A phenylalanine on a loop of the target sits where two helices of a designed binder come together, with nonpolar side chains from both gathered around its ring. The target is a bacterial DNA-binding protein of the MmcQ/YjbR family, and its partner is a 77-residue minibinder.

Target sequence: MKRSDVEKYIKEKFDILGEQIFPKYPKFSVFRHKNNKKWFALLMQLSASKLGLESDEMIEVLNLKCSPDLAMVLVDERQIFKAYHMNKKHWISINLNSKISQKTVFNLIEESFSLSK

Starting binder: MTPKERLFFEMFGMLASILNVFPKLSAEEKIAKIKEFRALAKEVKESGLYDDESMKDQLEFVKNLIKDEIKEFLKSQ

Modelled complex:
């Protein structure tokens, strides 16, 4: 799925736009709650090797908050990974270039939004 | 500006310094910058900023970006 599908969903569901707060990383887009400023999603473009894959292709990666119990079940090192640069107990990284379904990604976005509320 | 807000902005300033200036520094100047980062990271940890739900994830992410750049430098030494 494309990063634009994620952006449209978050805007449509929560009325939240991504913020580019890292000028040197213009593809890093942060989504935060309006009321408490907590991050609940981060879109990135990364080399696949950053997730431990044997490729240097650039992929779209989505970081989301996740309960430790669910993260332990979901991490498969193909579609869903231990979080890139965030707390690995409470965050996961999703390879959006994988065959992960949009429904799964959207459900995980909603879970992350709820957990960070 | 509160002391916590100052430290928060100093971490982002450190990231900017590492990304823009560090490649142009001598080896001695790079080592000094790494020591500055380590001191700042310690001060941030001791400040309680990682207990702040609105700042903690940003700080962790920025810290790890800085650590990646330093790690690449240390491999080349």

That phenylalanine is the target's Phe22. Binder helix 1 runs past it and the neighboring Ile21, Lys24 and Tyr25, while helix 3 lies across a surface that also includes the target's Trp39, His85 and Trp91. All structures and outcomes here come from computation, so they are plausible predictions that no measurement has confirmed.

## Candidate 1: E53W

With E53W, in binder helix 3, the design ranks far lower than the start. Glu53 rests against the target's Lys38, a natural neighbor for an acid. Tryptophan removes the charge and adds a bulky ring, and either could be the trouble, but the variant cannot be placed reliably on the target, so its contacts are unknown. The starting design remains the current lead.

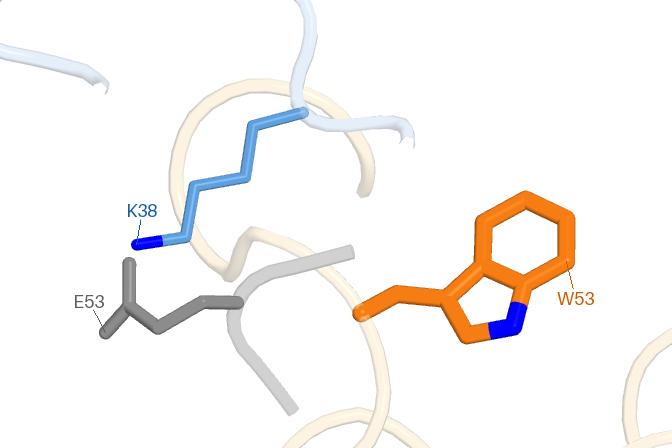
E53W laid onto the earlier design's pose, with the old side chain in gray, the new one in orange and the target's Lys38 in blue. Throughout, dashed lines are the polar contacts of just the one model drawn; the description keeps to bonds found in a majority of the models.

## Candidate 2: D57Y

D57Y, a turn further along helix 3, is computed to be highly unfavorable. Asp57 lies against the target's Trp91 and forms a hydrogen bond with it. The tyrosine variant has no trustworthy bound arrangement, though it seems likely that so long a side chain cannot reproduce the short aspartate's bond. Asp57 stays.

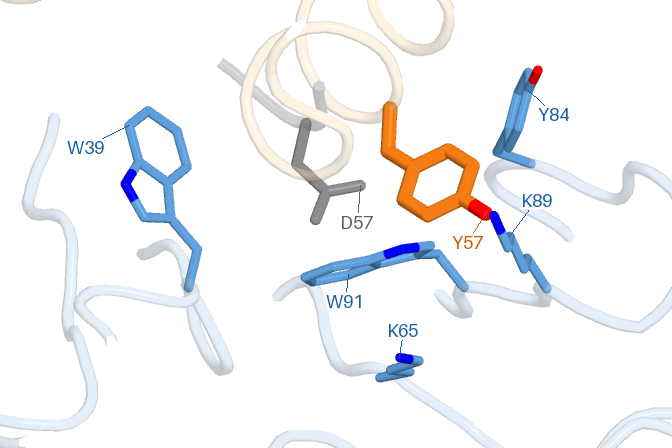
D57Y among the target's Trp39, Lys65, Tyr84, Lys89 and Trp91.

## Candidate 3: A27K

In helix 2, A27K is predicted to improve binding. Neither alanine nor lysine makes lasting contact with the target here. Elsewhere, the binder's Leu65 gains contact with the target's Phe22, but the contacts do not show how the lysine would bring that about. This candidate becomes the current lead.

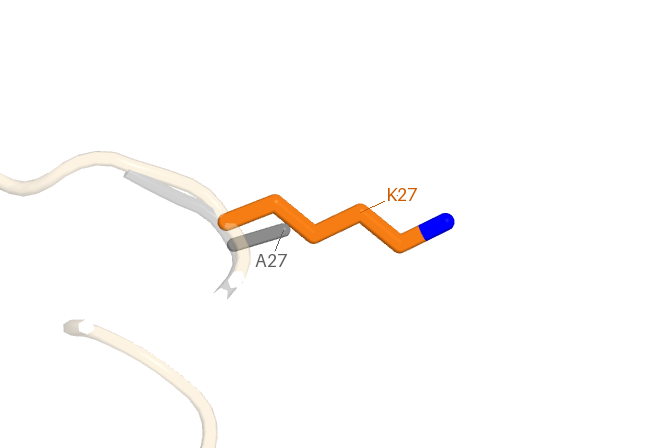
A27K, with no target residue close enough to be drawn.

## Candidate 4: L7K

Predicted binding is weaker with L7K in helix 1. Position 7 is off the interface before and after, yet its helix engages differently: binder Phe9 meets the target's Ile21 and Phe22, while binder Leu15 and Leu19 lose the target's Phe22 and Lys24, respectively. The leucine may help seat helix 1 in a way a charged residue cannot, and it is retained.

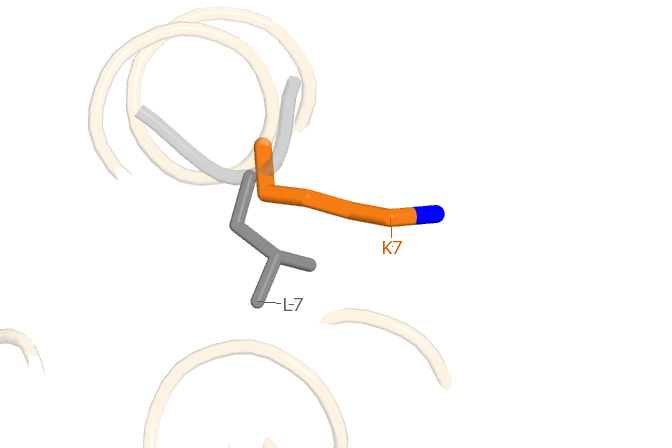
L7K, with the old binder laid onto the new pose and no target residue near enough to show.

## Candidate 5: K4E

Reversing a charge early in helix 1 with K4E leaves the ranking about the same. Neither side chain holds on to the target. Farther away, binder Glu72 gains a salt bridge to the target's Lys50, and binder Asp68 trades its hydrogen bond with the target's His85 for simple contact. The change is not carried forward.

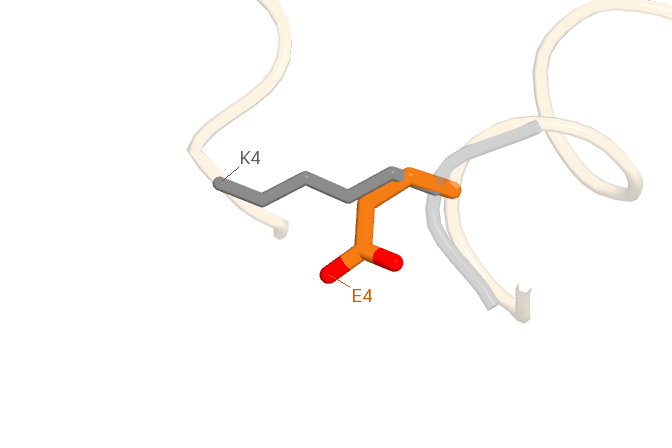
K4E, with no target residue within drawing distance.

## Candidate 6: F61W

F61W, in helix 3, is predicted to impair binding severely. Phe61 occupies a largely hydrophobic pocket formed by the target's Phe22, Phe28, Trp39, Leu42, Met44, Tyr84, His85 and Met86. Tryptophan is aromatic too, but the variant finds no dependable position on the target. Its double ring is probably too large for the pocket, and the current lead keeps Phe61.

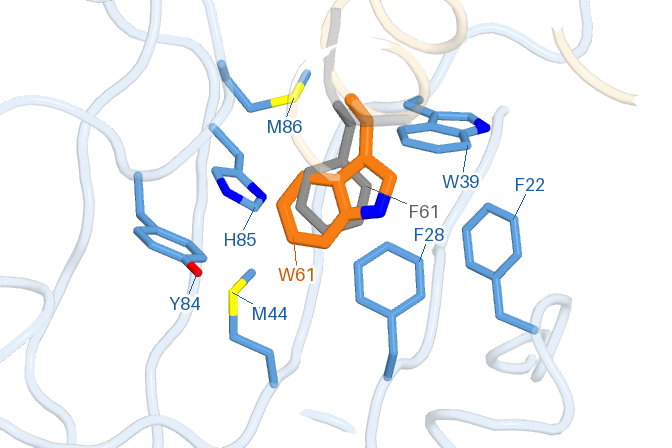
F61W surrounded by the target's Phe22, Phe28, Trp39, Met44, Tyr84, His85 and Met86.

## Candidate 7: N20L

The helix 1 change N20L is computed to be roughly neutral. Asn20 hydrogen-bonds to the target's Lys24, whereas leucine leans against the same residue. Lysine has a hydrocarbon stem beneath its charged tip, so one kind of contact may substitute for the other. Binder Asp68 also loses a salt bridge to the target's Lys50. The leucine is set aside.

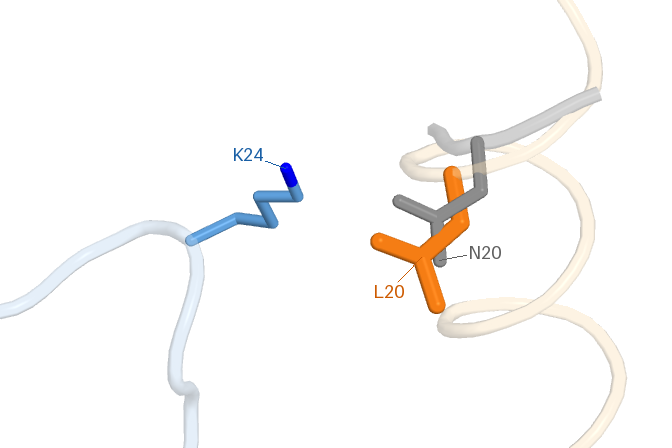
N20L beside the target's Lys24.

## Candidate 8: F61L

Putting a smaller side chain into helix 3 with F61L makes the design rank lower. Leucine still reaches the target's Phe22, Trp39, Leu42 and His85, but loses Phe28, Met44, Tyr84 and Met86. New contacts from binder Asp57 to the target's Trp39 and Met86 evidently do not compensate. Together with the tryptophan result, this suggests a pocket sized for phenylalanine, which stays.

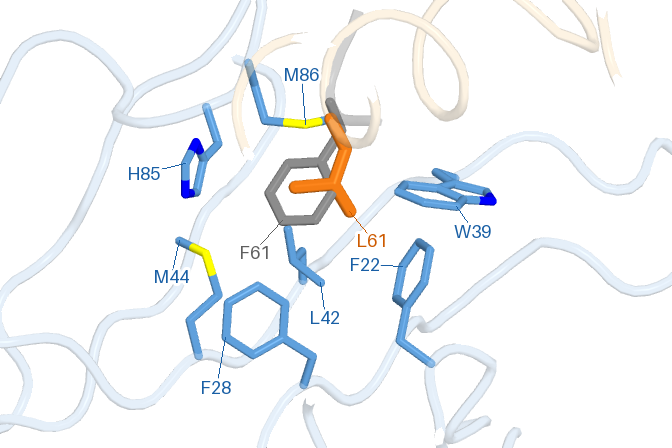
F61L with the target's Phe22, Phe28, Trp39, Leu42, Met44, His85 and Met86.

## Candidate 9: L65I

L65I, also in helix 3, is predicted to diminish binding. The binder's Leu65 touches the target's Phe22, Tyr25 and His85, and isoleucine lets go of Phe22. The two side chains have the same atoms, but isoleucine branches closer to the backbone, which may leave less bulk where that ring sits. The change is dropped.

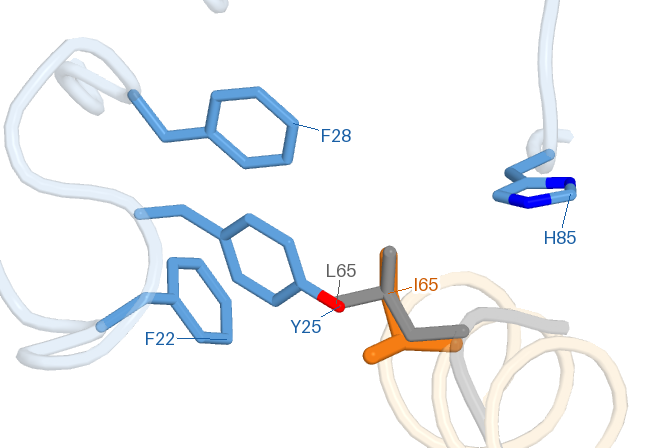
L65I facing the target's Phe22, Tyr25, Phe28 and His85.

## Candidate 10: S54D

Predicted binding is essentially unchanged by S54D in helix 3. Ser54 only grazes the target's Asn36 and Lys38, while aspartate settles against Lys38 and forms salt bridges with it and the target's Lys65. However, binder Asp57 loses its own bridge to Lys65, and binder Glu60 parts from the target's Met86. The gains and losses may cancel, and serine remains.

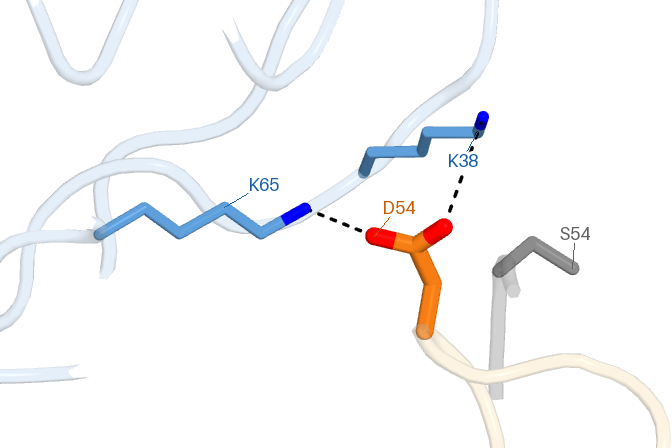
S54D near the target's Lys38 and Lys65, with the old binder laid onto the new pose.

## Candidate 11: L65V

Shortening the helix 3 leucine with L65V is computed to be unfavorable. Valine loses the target's Phe22 and only brushes Tyr25 and His85. Like isoleucine it branches near the backbone, and it is shorter still, which supports the idea that this position needs leucine's reach. The current lead stands.

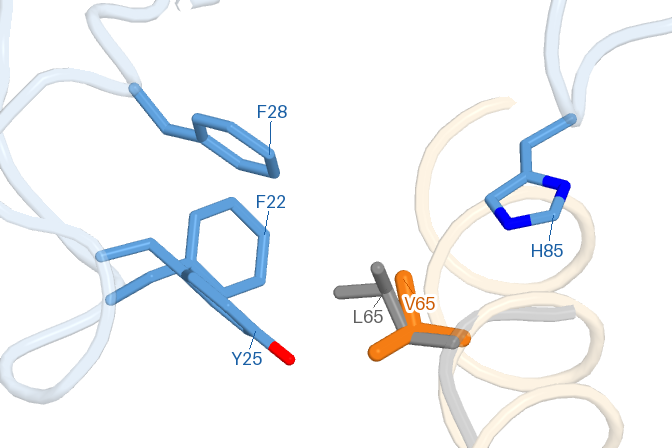
L65V with the target's Phe22, Tyr25, Phe28 and His85.

## Candidate 12: N20D

With N20D in helix 1, the design ranks higher. The hydrogen bond from Asn20 to the target's Lys24 becomes a salt bridge. Aspartate has nearly the shape of asparagine, so the added attraction to the positive lysine is the likely benefit. Binder Asp68 meanwhile goes from hydrogen-bonding the target's His85 to resting against it. N20D joins A27K in the current lead.

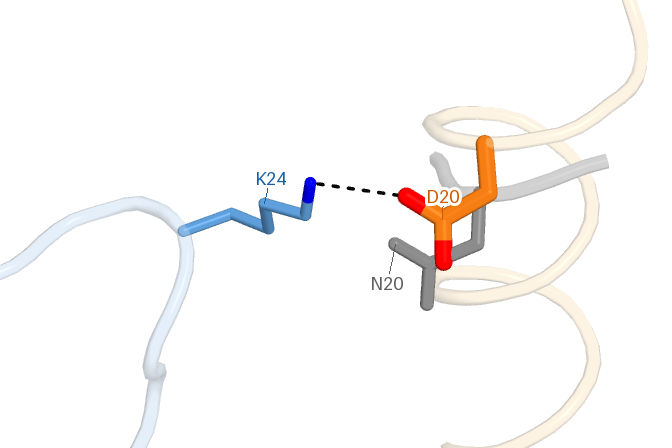
N20D next to the target's Lys24.

## Candidate 13: D20Y

At the same position, D20Y gives weaker predicted binding. The salt bridge disappears, and tyrosine makes only glancing contact with the target's Pro23 and Lys24. Binder Phe12 and Leu65 also lose the target's Phe22 and Phe28, respectively, and binder Asp68 swaps a bridge to Lys50 for a hydrogen bond to His85. The ring seems to offer little in return for the charge, so Asp20 stays.

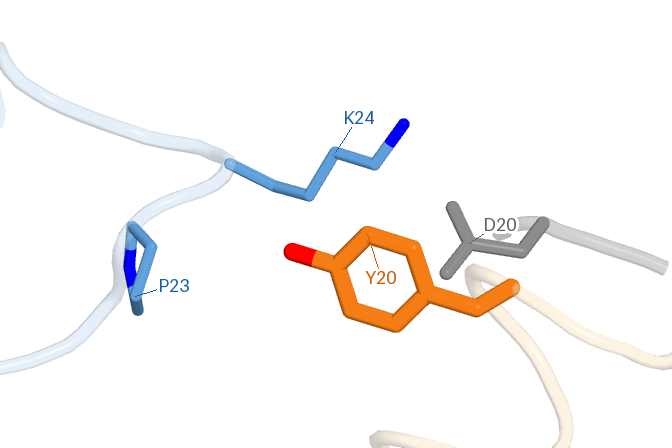
D20Y alongside the target's Pro23 and Lys24.

## Candidate 14: V62F

The design carrying V62F in helix 3 ranks far lower. Both side chains touch the target's Phe22, but with the larger one, binder Phe12 no longer does. Binder Asp68 also loses its bridge to the target's Lys50 and switches to a hydrogen bond with His85. The added ring may crowd the space around Phe22, and it is not kept.

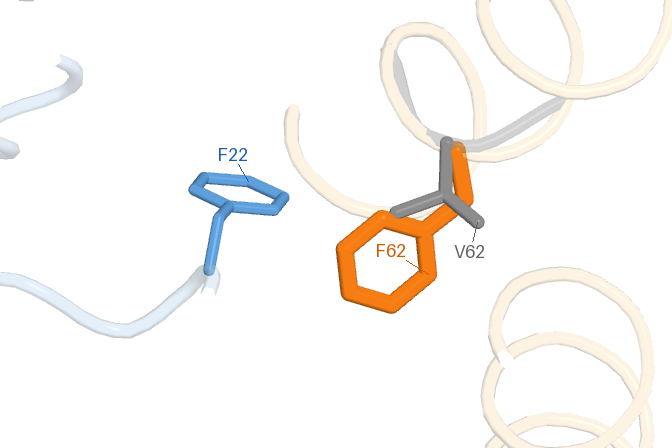
V62F against the target's Phe22.

## Candidate 15: A16L

A16L, in helix 1, is predicted to boost binding greatly. Alanine has no persistent contact with the target, whereas leucine reaches Phe22, plausibly filling a hydrophobic gap beside the ring.

The neighbors rearrange too. Binder Phe12 moves from Phe22 to the target's Ile21 and Trp39, and the binder's Pro23 replaces its Leu19 against the target's Lys24. Binder Asp20 loses its salt bridge to that lysine, a cost the new packing appears to outweigh. The current lead now carries A16L, N20D and A27K.

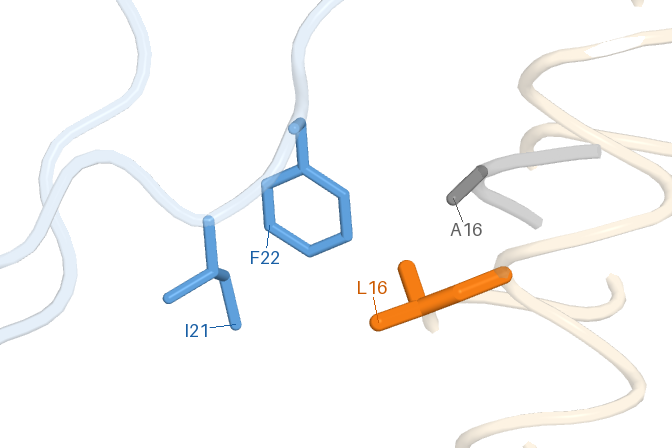
A16L near the target's Ile21 and Phe22, with the old binder laid onto the new pose.

## Candidate 16: V62L

V62L makes little difference to predicted binding. Leucine contacts the target's Phe22 from helix 3 just as valine does, and the other contacts hold. This position apparently has room for a slightly longer aliphatic side chain, though not for the phenylalanine tried earlier. Valine is retained.

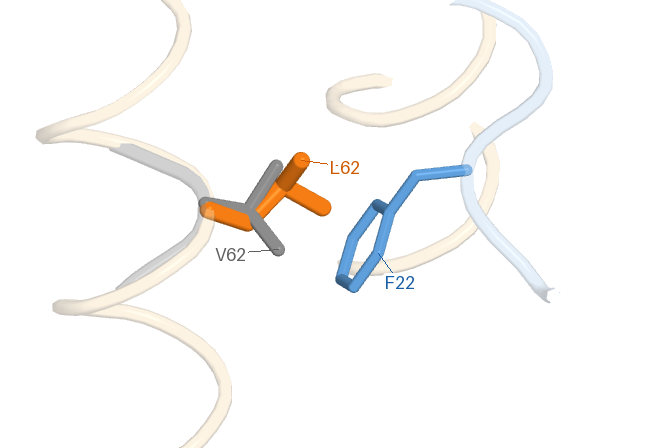
V62L beside the target's Phe22.

## Candidate 17: L59I

After L59I, the design ranks about level with the current lead. Although position 59 is on helix 3, neither residue is in sustained contact with the target. That may be why the same swap matters at binder position 65 and passes unnoticed here. The change is left behind.

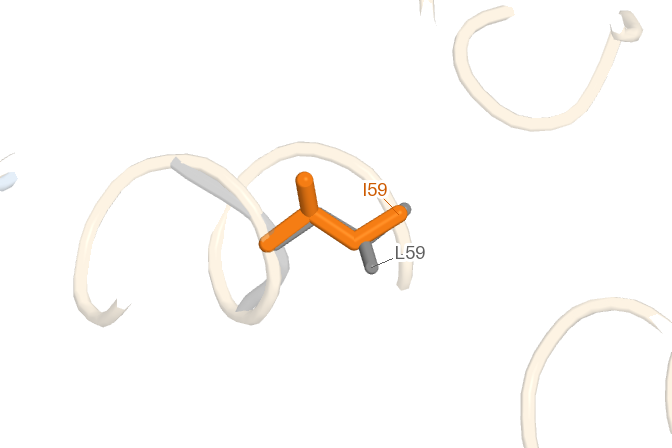
L59I, with no target residue near enough to appear.

## Candidate 18: L65F

L65F, in helix 3, is computed to be strongly unfavorable. Phenylalanine touches the same target residues as leucine now does (Phe22, Tyr25, Phe28 and His85), but the binder shifts. Its Leu16 leaves Phe22, and its Phe12 leaves Ile21 and Trp39. Instead, binder Met1 and Phe9 meet the target's Ile21, and binder Glu5 pairs with Arg32. The ring seems to fit only by displacing helix 1, so Leu65 stays.

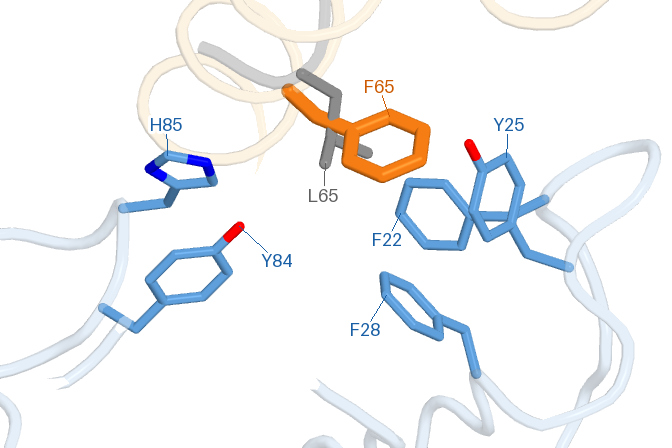
L65F among the target's Phe22, Tyr25, Phe28, Tyr84 and His85.

## Candidate 19: Q58M

Predicted binding is much weaker with Q58M in helix 3. Gln58 both lies against the target's Trp39 and hydrogen-bonds to it. Methionine, similar in length, keeps the contact without the bond, which points to the amide as the important feature. The binder's Pro23 also loses the target's Lys24, while its Asp57 gains a bridge to the target's Lys65. Gln58 is kept.

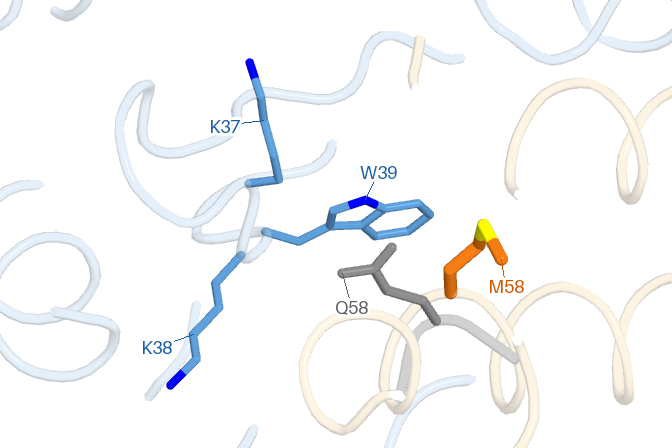
Q58M with the target's Lys37, Lys38 and Trp39.

## The resulting design

The best design overall is candidate 15, which combines A16L, N20D and A27K. It ranks far higher than the start, and its interface is predicted with confidence.

Final binder: MTPKERLFFEMFGMLLSILDVFPKLSKEEKIAKIKEFRALAKEVKESGLYDDESMKDQLEFVKNLIKDEIKEFLKSQ

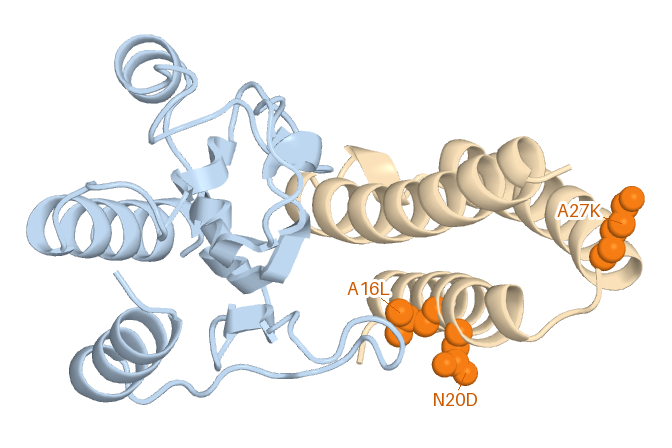
The whole final complex, with the target in pale blue, the binder in pale orange and the side chains that differ from the start as orange spheres.

## What this target wants

The predictions favor a closely fitted hydrophobic center on binder helix 3. Phenylalanine suits position 61, in the pocket around the target's Phe28, Trp39 and Met86, better than leucine or tryptophan. Leucine suits position 65, where it reaches the target's Phe22, Tyr25 and His85, and position 62 accepts valine or leucine. From helix 1, leucine at 16 against Phe22 brings the largest predicted gain, flanked by the binder's Phe12 and Leu19.

Around that center, the favored side chains are polar: glutamine at 58 to hydrogen-bond with the target's Trp39, aspartate at 57 for Trp91, and glutamate at 53, which bonds to His90 in the final model. The binder's Asn64, Asp68 and Glu69 add further polar contacts but are untested. Aspartate is favored at 20, although its salt bridge is absent from the final model, and lysine at 27 helps for reasons the contacts leave unclear.

The predictions argue against larger aromatic rings at binder positions 20, 53, 57, 61, 62 and 65, against side chains that branch near the backbone at 65, and against giving up the amide at 58 or putting lysine at 7. Extra salt bridges do not reliably help, and the one clear reward for added hydrophobic bulk comes where a small residue falls short of the target's Phe22.